# Fitting a minibinder to LuxR

This site on the transcriptional activator LuxR from Hyphomicrobiales posed a mixed chemical problem. Its helices displayed aromatic and aliphatic side chains beside charged residues and exposed backbone, so a binder had to cover nonpolar surface while leaving polar groups satisfied.

Target sequence: MISNIWKTIVYAWTDAVPPSLIEKLPEGISSNSAWTASAQFFESFGFDKLIYIDRTMAGLSMFTTFPESWTSHYRAAAYERIDPFFAYCCTSTTPMGTGIDYLSDYPYLCNAQRQLIQEAGETGMRAGMSCIVRQASPGGAGGWNLGSSLPRHEIEKIFSEHADLLRLTAFFAHQRLQAALENEHRDIALSPREKECLLWVAQGLRSKQIADKLGLRPVTVELHLKNARTKLRAATREQAIAIALLNGLISP

Starting minibinder, 91 residues: SGEMPVDFDQVEAALESPEPVDSMLYLMQRILDQGVAEGYTPDEGAEAIARIMDYVKGVDLSETKKLLIKIMIIELLKSYVKRVERKEAAQ

Here is the predicted structure of the unmutated complex.
């Protein structure tokens, strides 16, 4: 009955947020609209080669302006395992230069890492700056690569003149994107059978064992698990279980 | 379960770091993550945040950096409250 101190604090401090940021990224915005608004904002400063990544226990969220042909290649080559700028965007508290224009600053990079950065340069990614929004921890890691087709010296000037605003917008956009994705996951309707199958998988049972417990054929259990993974946009059973638990769609 | 603990030596270290805005962001995320895990209420988290912000008022940082810290903390508190409420609903 007296639990409104947090609302009082939020309301007392909310008038410090720039109105233009609130208008572009309102509460309740969809993930696609939040991404579009964020990308337009950064592009207005010359950052047209954008990557936003957030990794949690539920999996990897990624938004990018890079073409699908590049992202498909990146994924097929498993470049996230060696990409030094993926690490910088997720772990360094100090903004770090990224892209081909910065290769001379990182003499310790191996040939495979240099090739990756040169290949990204062929898409027009010349220079960028990292903006971490979540330090690596058991709970996750996340950040932005604010990249551009502009040369290094221009990016450094833009970032030095607008660093605080760019960092604020990267953080605010991250908060809006994650809130939107969370809401979109919460609206997922899993069937009773899908929930039952996920709970048994969480306890270590294989499809045949689940089928025996539920009086189903194993292929029917596999279909329920596939449908659950599709609804949750999960690549693995483990991801599906994590998303479902974190969003209250199943309970142990 | 009572007052959420804050290690002000860590707060001071974050504010004195080379990137105080970013360092405070990470520290605040950790504090609030621990608050969810240990079952603190929305108001207990908010009171901890208020004590931290009172400390920030007296620190030798530009008003722009203090504003950025304030805005980031507001958004983190909103997220914290939603996370606590979701955990309670899941029982």
């Amino acid at each position: 009955m007296i639990s409104n101190i947090w609302k009082t604090i939020v309301y007392a401090w909310t008038d410090a947020v720039p109105p233009s940021l609130i208008e572009k990224l309102p509460e309740g915005i969809s993930s696609n609209s939040a991404w579009t608004a964020s990308a337009q904002f950064f592009e207005s400063f010359g950052f047209d080669k954008l990557i936003y990544i957030d990794r949690t226990m539920a999996g990897l969220s990624m938004f990018t302006t890079f073409p699908e042909s590049w992202t498909s290649h990146y994924r097929a080559a498993a470049y996230e395992r060696i990409d030094p700028f993926f690490a910088y965007c997720c772990t360094s508290t100090t903004p770090m230069g990224t892209g081909i224009d910065y290769l001379s600053d990182y003499p310790y990079l191996c040939n495979a890492q240099r090739q990756l950065i040169q290949e990204a340069g062929e898409t027009g990614m010349r220079a960028g700056m990292s903006c971490i929004v979540r330090q690596a921890s058991p709970g996750g890691a996340g950040g932005w690569n604010l990249g551009s087709s502009l040369p290094r010296h221009e990016i450094e000037k833009i970032f030095s003149e607008h660093a605080d605003l760019l960092r604020l917008t990267a953080f605010f956009a991250h908060q809006r994107l994650q809130a939107a994705l969370e809401n979109e996951h919460r609206d997922i309707a899993l069937s009773p059978r899908e929930k039952e199958c996920l709970l048994w998988v969480a306890q270590g049972l294989r499809s045949k064992q689940i089928a025996d417990k539920l009086g189903l054929r194993p292929v029917t259990v596999e279909l329920h698990l596939k449908n659950a993974r599709t609804k949750l946009r999960a690549a693995t059973r483990e991801q599906a279980i994590a998303i479902a638990l974190l969003n209250g769609l199943i309970s142990p | 379960s009572g007052e959420m603990p804050v290690d002000f030596d860590q707060v001071e270290a974050a504010l004195e770091s080379p990137e105080p805005v970013d360092s405070m962001l990470y520290l605040m995320q950790r504090i609030l993550d621990q608050g969810v895990a240990e079952g603190y209420t929305p108001d207990e988290g908010a009171e901890a945040i208020a004590r931290i912000m009172d400390y920030v008022k007296g620190v030798d940082l530009s008003e722009t950096k203090k504003l950025l810290i304030k805005i980031m903390i507001i958004e983190l508190l909103k997220s914290y409250v939603k996370r606590v409420e979701r955990k309670e609903a899941a029982q």

All structures and outcomes here were computed predictions, not laboratory measurements. Each round applied swaps to the incumbent, the best design up to that point.

## Round 1: E75R + V81R

On binder helix 4, E75 touched target F171 and F172 and formed a salt bridge with R176, while V81 met target W6. Predicted affinity stayed about level, and the start remained the incumbent. In a shifted pose, R75 lost the bridge but hydrogen-bonded to the target's V133 backbone, perhaps in compensation. R81 still met W6.

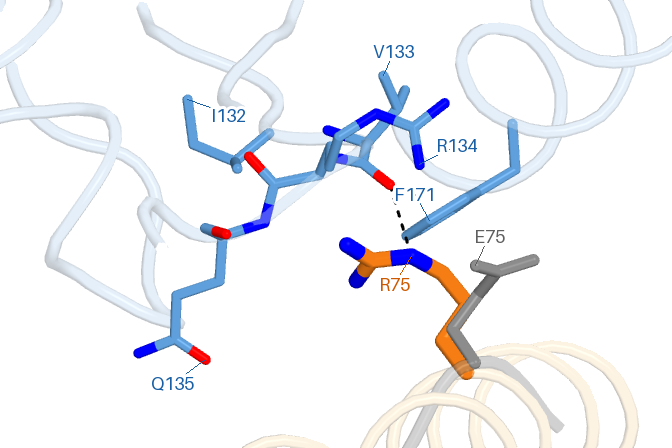
E75R near target V133 and F171, with the old side chain overlaid in gray, the new one orange and target residues blue. Throughout, dashed lines are the polar contacts of just the one model drawn; the text follows the consensus of the predictions, so the two can differ.

## Round 2: E19W + E85H

Binder loop residue E19 touched target P95 and paired with R167; E85, on helix 4, grazed target W6. The swaps were predicted to weaken binding. No reliable pose emerged, so contacts could not explain why.

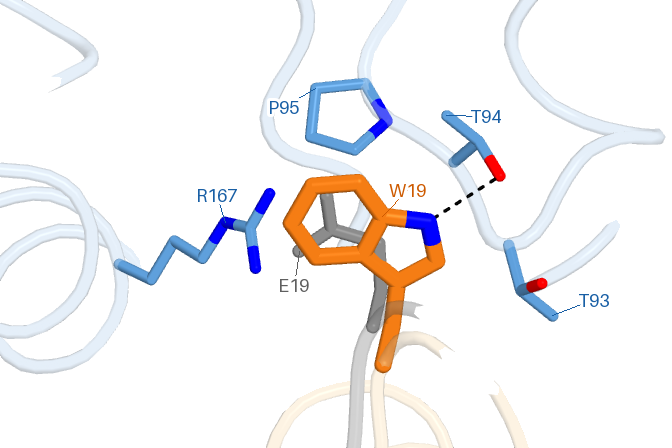
E19W beside target P95 and R167.

## Round 3: M72L + V81W

On helix 4, the binder's M72 and V81 rested against target F171 and W6, respectively. This variant was expected to be a weaker binder. Its placement was uncertain, leaving the cause unresolved.

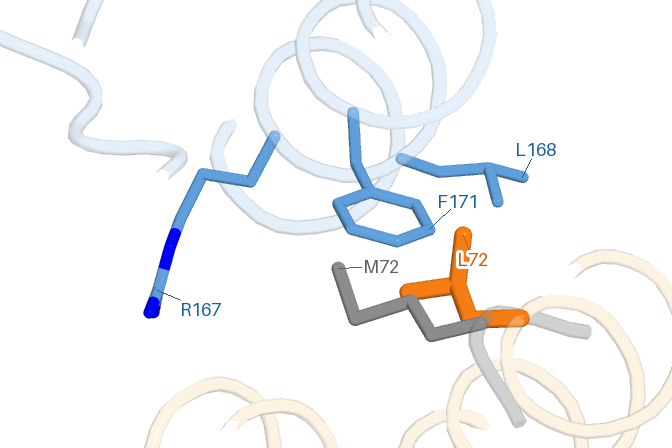
M72L with target R167, L168 and F171.

## Round 4: E47S + I74V

Binder E47, on helix 3, lay against target I5, and I74, on helix 4, against target W13. Predicted affinity hardly moved, and neither swap was kept. The binder shifted, with S47 only brushing I5 and V74 meeting target I9 as well as W13.

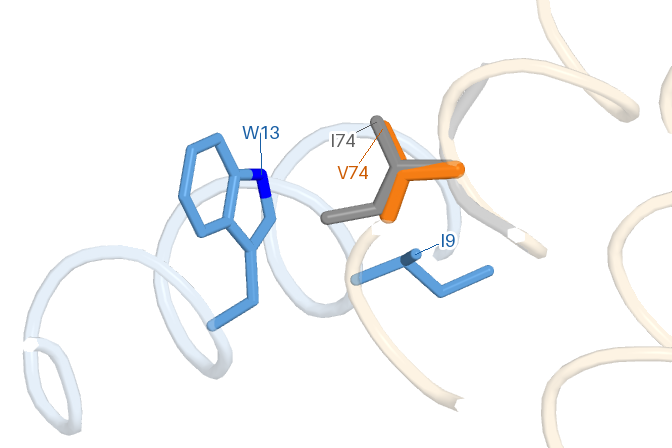
I74V near target I9 and W13, with the old binder overlaid.

## Round 5: I74V + R86E

Binder I74 touched target W13, while R86, farther along helix 4, paired with target E182 near the like-charged R186. Binding was predicted to be similar, so the incumbent stood. In a changed pose, V74 added target V10 and E86 lost the bridge. Relief of repulsion may have offset that loss.

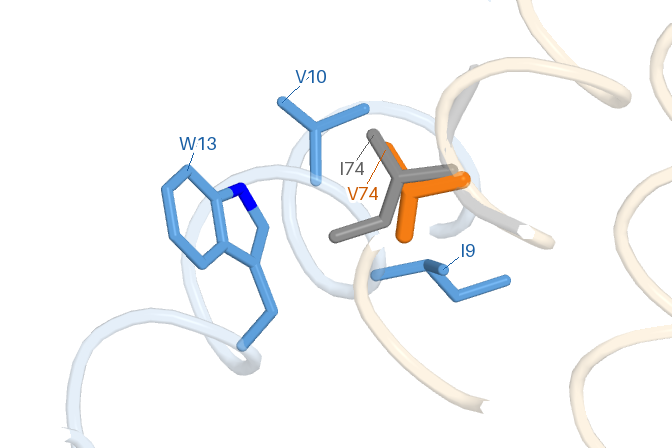
I74V among target I9, V10 and W13, with the old binder overlaid.

## Round 6: E19R + D43T

Binder E19 paired with target R167, and D43, on helix 3, hydrogen-bonded to the backbone of target N4, I5 and W6. The swaps were expected to leave affinity about unchanged and were not retained. Both residues lost those interactions as the binder moved. New contacts from helix 2 may have compensated.

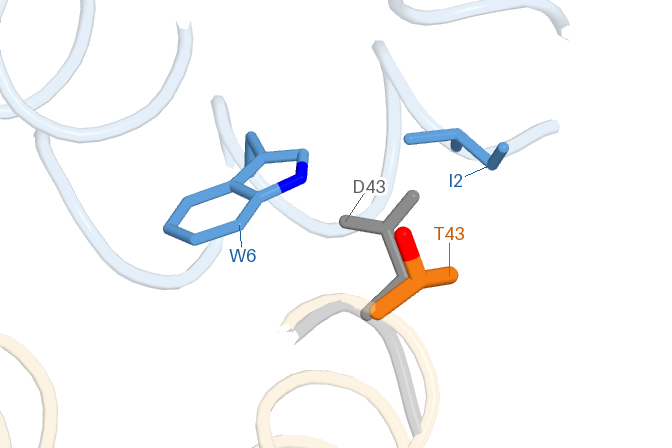
D43T near target I2 and W6, with the old binder overlaid.

## Round 7: L68T + I71A

On binder helix 4, L68 contacted target D164 and L168, and I71 contacted target A16, V17, P18 and L168. Predicted affinity increased greatly, and this variant became the incumbent.

T68 only skimmed its neighbors, while A71 kept all but P18. Elsewhere, binder R30 gained a hydrogen bond to target Q135, L77 reached target W6, and K82 paired with target E27. Smaller side chains plausibly let the helix settle along its length, though neither swap was tested alone.

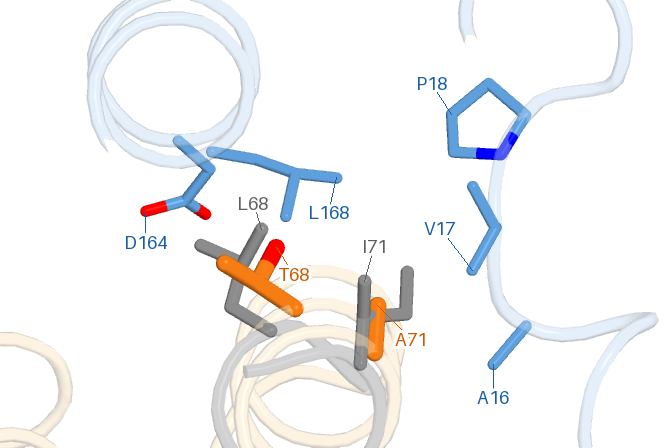
L68T + I71A facing target A16, V17, P18, D164 and L168.

## Round 8: L67A + M72F

Binder L67, also on helix 4, touched target A16, and M72 now lay against target R167, L168 and F171. The pair was predicted to diminish binding. A67 retained A16, while F72 kept F171 but otherwise met target T93, I132 and V133. The rigid ring may have driven the accompanying change of pose.

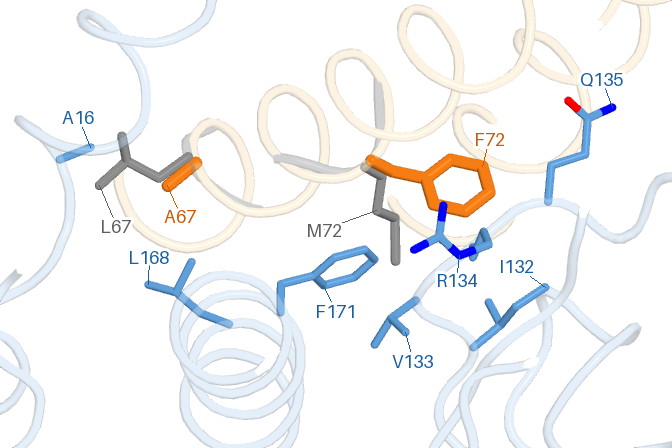
L67A + M72F near target A16, V133 and F171, with the old binder overlaid.

## Round 9: Y26N + A50K

Y26, on binder helix 2, covered target T93, I132 and Q135; A50, on helix 3, scarcely reached target I9 and W13. Predicted affinity decreased. N26 hydrogen-bonded to Q135 but lost the other contacts, and K50 lay against I9. Losing the ring or placing charge beside nonpolar surface could each have been costly.

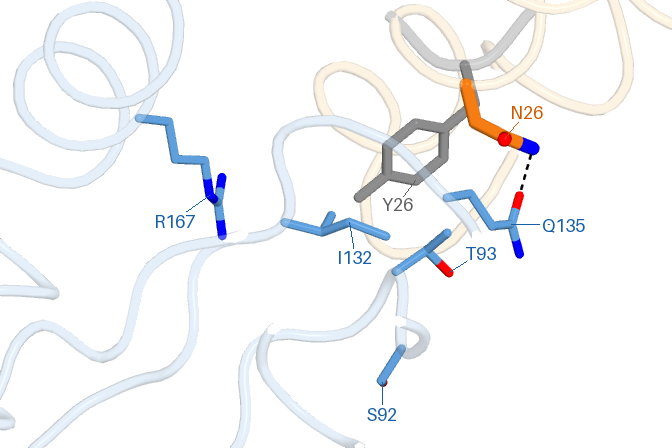
Y26N beside target T93, I132 and Q135.

## Round 10: I49L + I74L

Binder I49 and I74 met target W13 from helices 3 and 4. These swaps were predicted to strengthen binding and joined L68T + I71A in the incumbent.

L49 eased away from W13, while L74 touched both W13 and target V10. Binder I73 also reached W13, and Y26 hydrogen-bonded to the target's I132 backbone. Leucine branches farther from the backbone than isoleucine, which may have improved the fit. Reaching V10 seemed an incomplete explanation, since V74 had done so in round 5.

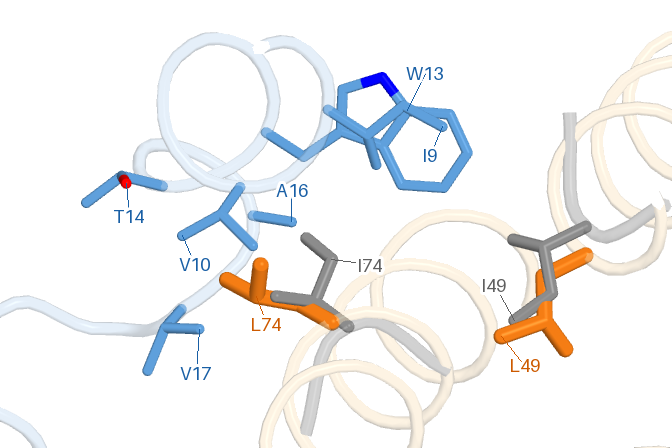
I49L + I74L around target V10 and W13.

## Round 11: D22T + I73A

Binder D22, on helix 2, formed a salt bridge with target R167, and I73 leaned on target W13. Little change in binding was predicted, and the incumbent stayed. T22 met target T93 instead, while A73 still touched W13, suggesting that neither original side chain was essential.

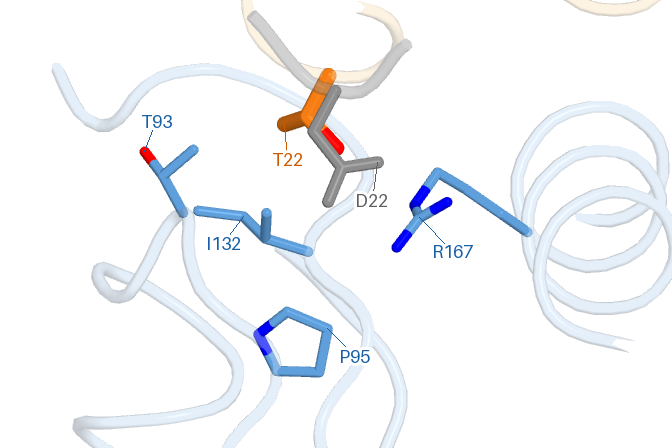
D22T near target T93 and R167.

## Round 12: E19D + R30M

Binder E19 touched target T94 and P95 and paired with R167; R30, on helix 2, hydrogen-bonded to target Q135. The swaps were expected to reduce affinity sharply. The shorter D19 kept only P95, M30 made no lasting contact, and binder Y26 lost target I132. Since round 6 had tolerated losing the E19 bridge, the combined losses seemed a likelier cause.

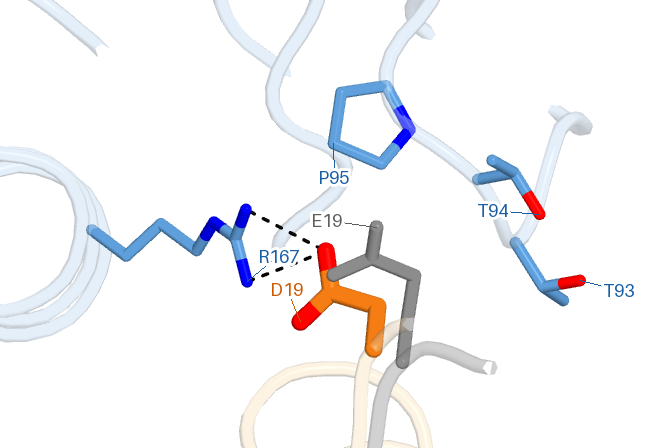
E19D with target T94, P95 and R167.

## Round 13: Y26V + K70L

Binder Y26 contacted target T93, I132 and Q135, while K70, on helix 4, lay across target W13 and A16. Predicted affinity decreased steeply. The pose moved, V26 retained only T93, and L70 made glancing contacts. As in round 9, a smaller residue probably could not replace tyrosine's reach, although both rounds included a second swap.

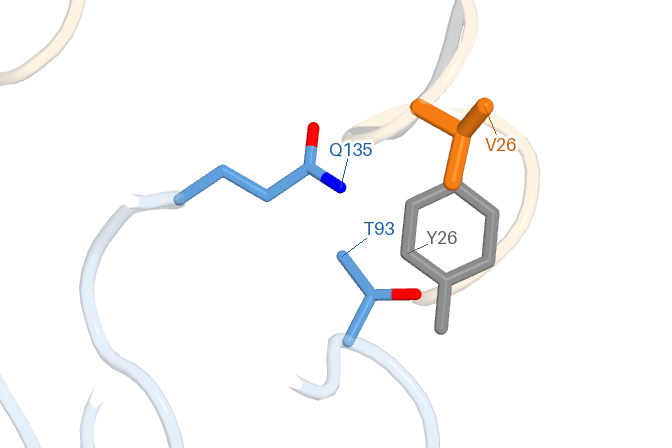
Y26V near target T93 and Q135, with the old binder overlaid.

## Round 14: E19W + D43Y

Binder E19 bridged to target R167, and D43 hydrogen-bonded to target S3 and the I5 and W6 backbone. This design was expected to be a much weaker binder. W19 touched target T94 and P95, and Y43 target I2 and I5, but those polar bonds vanished. Given the tolerance for E19R + D43T, aromatic bulk may have mattered more than the lost bonds.

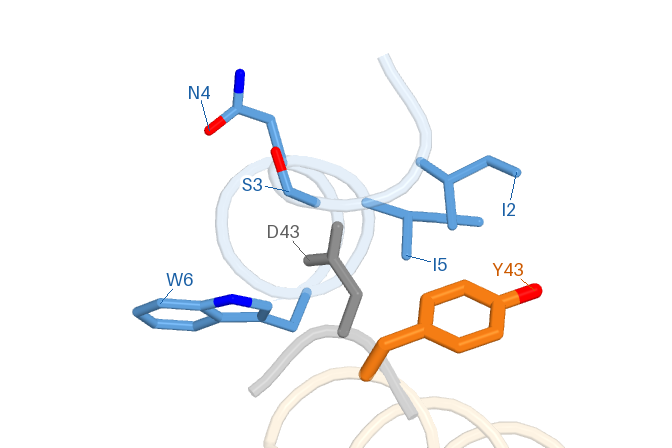
D43Y beside target I2, S3, I5 and W6.

## Round 15: A71K + E85S

Binder A71 nestled among target A16, V17 and L168, while E85 brushed target W6. The pair was predicted to weaken binding severely. No dependable pose was available to explain this, but a long, charged lysine plausibly suited that nonpolar space poorly.

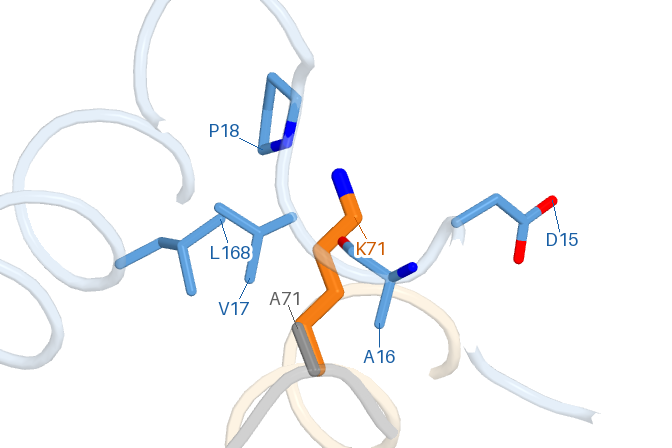
A71K among target A16, V17 and L168.

## Round 16: M72L + L76S

From binder helix 4, M72 and L76 both contacted target F171, with M72 also reaching R167 and L168. A large decrease in affinity was predicted. The binder shifted, L72 kept only F171, and S76 hydrogen-bonded to target Q135. That bond probably could not repay the lost nonpolar packing.

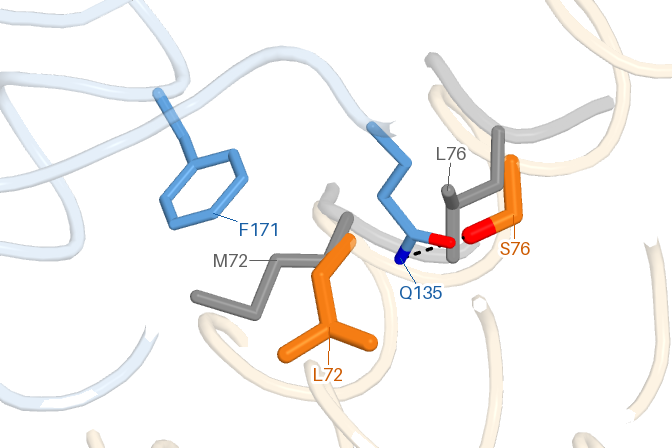
M72L + L76S near target Q135 and F171, with the old binder overlaid.

## What this target wanted

The best design came from round 10 and carried I49L + L68T + I71A + I74L. It was expected to be a much stronger binder than the start.

Final sequence: SGEMPVDFDQVEAALESPEPVDSMLYLMQRILDQGVAEGYTPDEGAEALARIMDYVKGVDLSETKKLTIKAMILELLKSYVKRVERKEAAQ

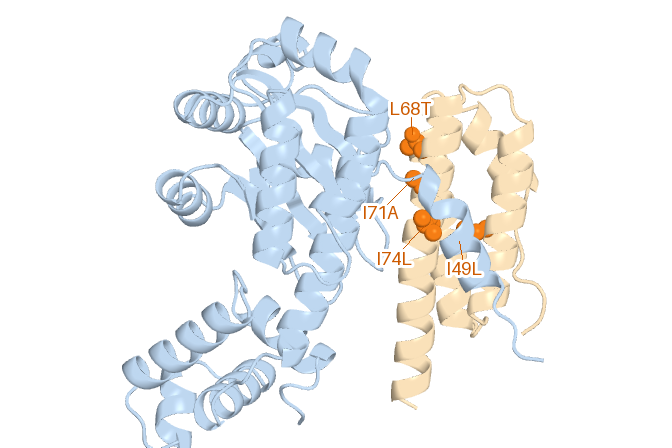
The final complex, with the target pale blue, the binder pale orange and side chains that differ from the start as orange spheres.

The predictions favored an interface carried by binder helix 4, with small threonine and alanine at 68 and 71, and leucine at 74, together with L49, near target W13. Flexible, nonpolar M72 and L76 covered target F171. On helix 2, aromatic Y26 and hydrogen-bonding R30 engaged the target around I132 and Q135. Acidic E19 and D43 supplied polar contacts, though these were replaceable in one pairing.

Because swaps came in pairs, the warnings remained inferences. The predictions argued against a long, charged residue at binder position 71, aromatics at 19 and 43, smaller residues at 26, leucine or phenylalanine at 72, and a small polar residue at 76.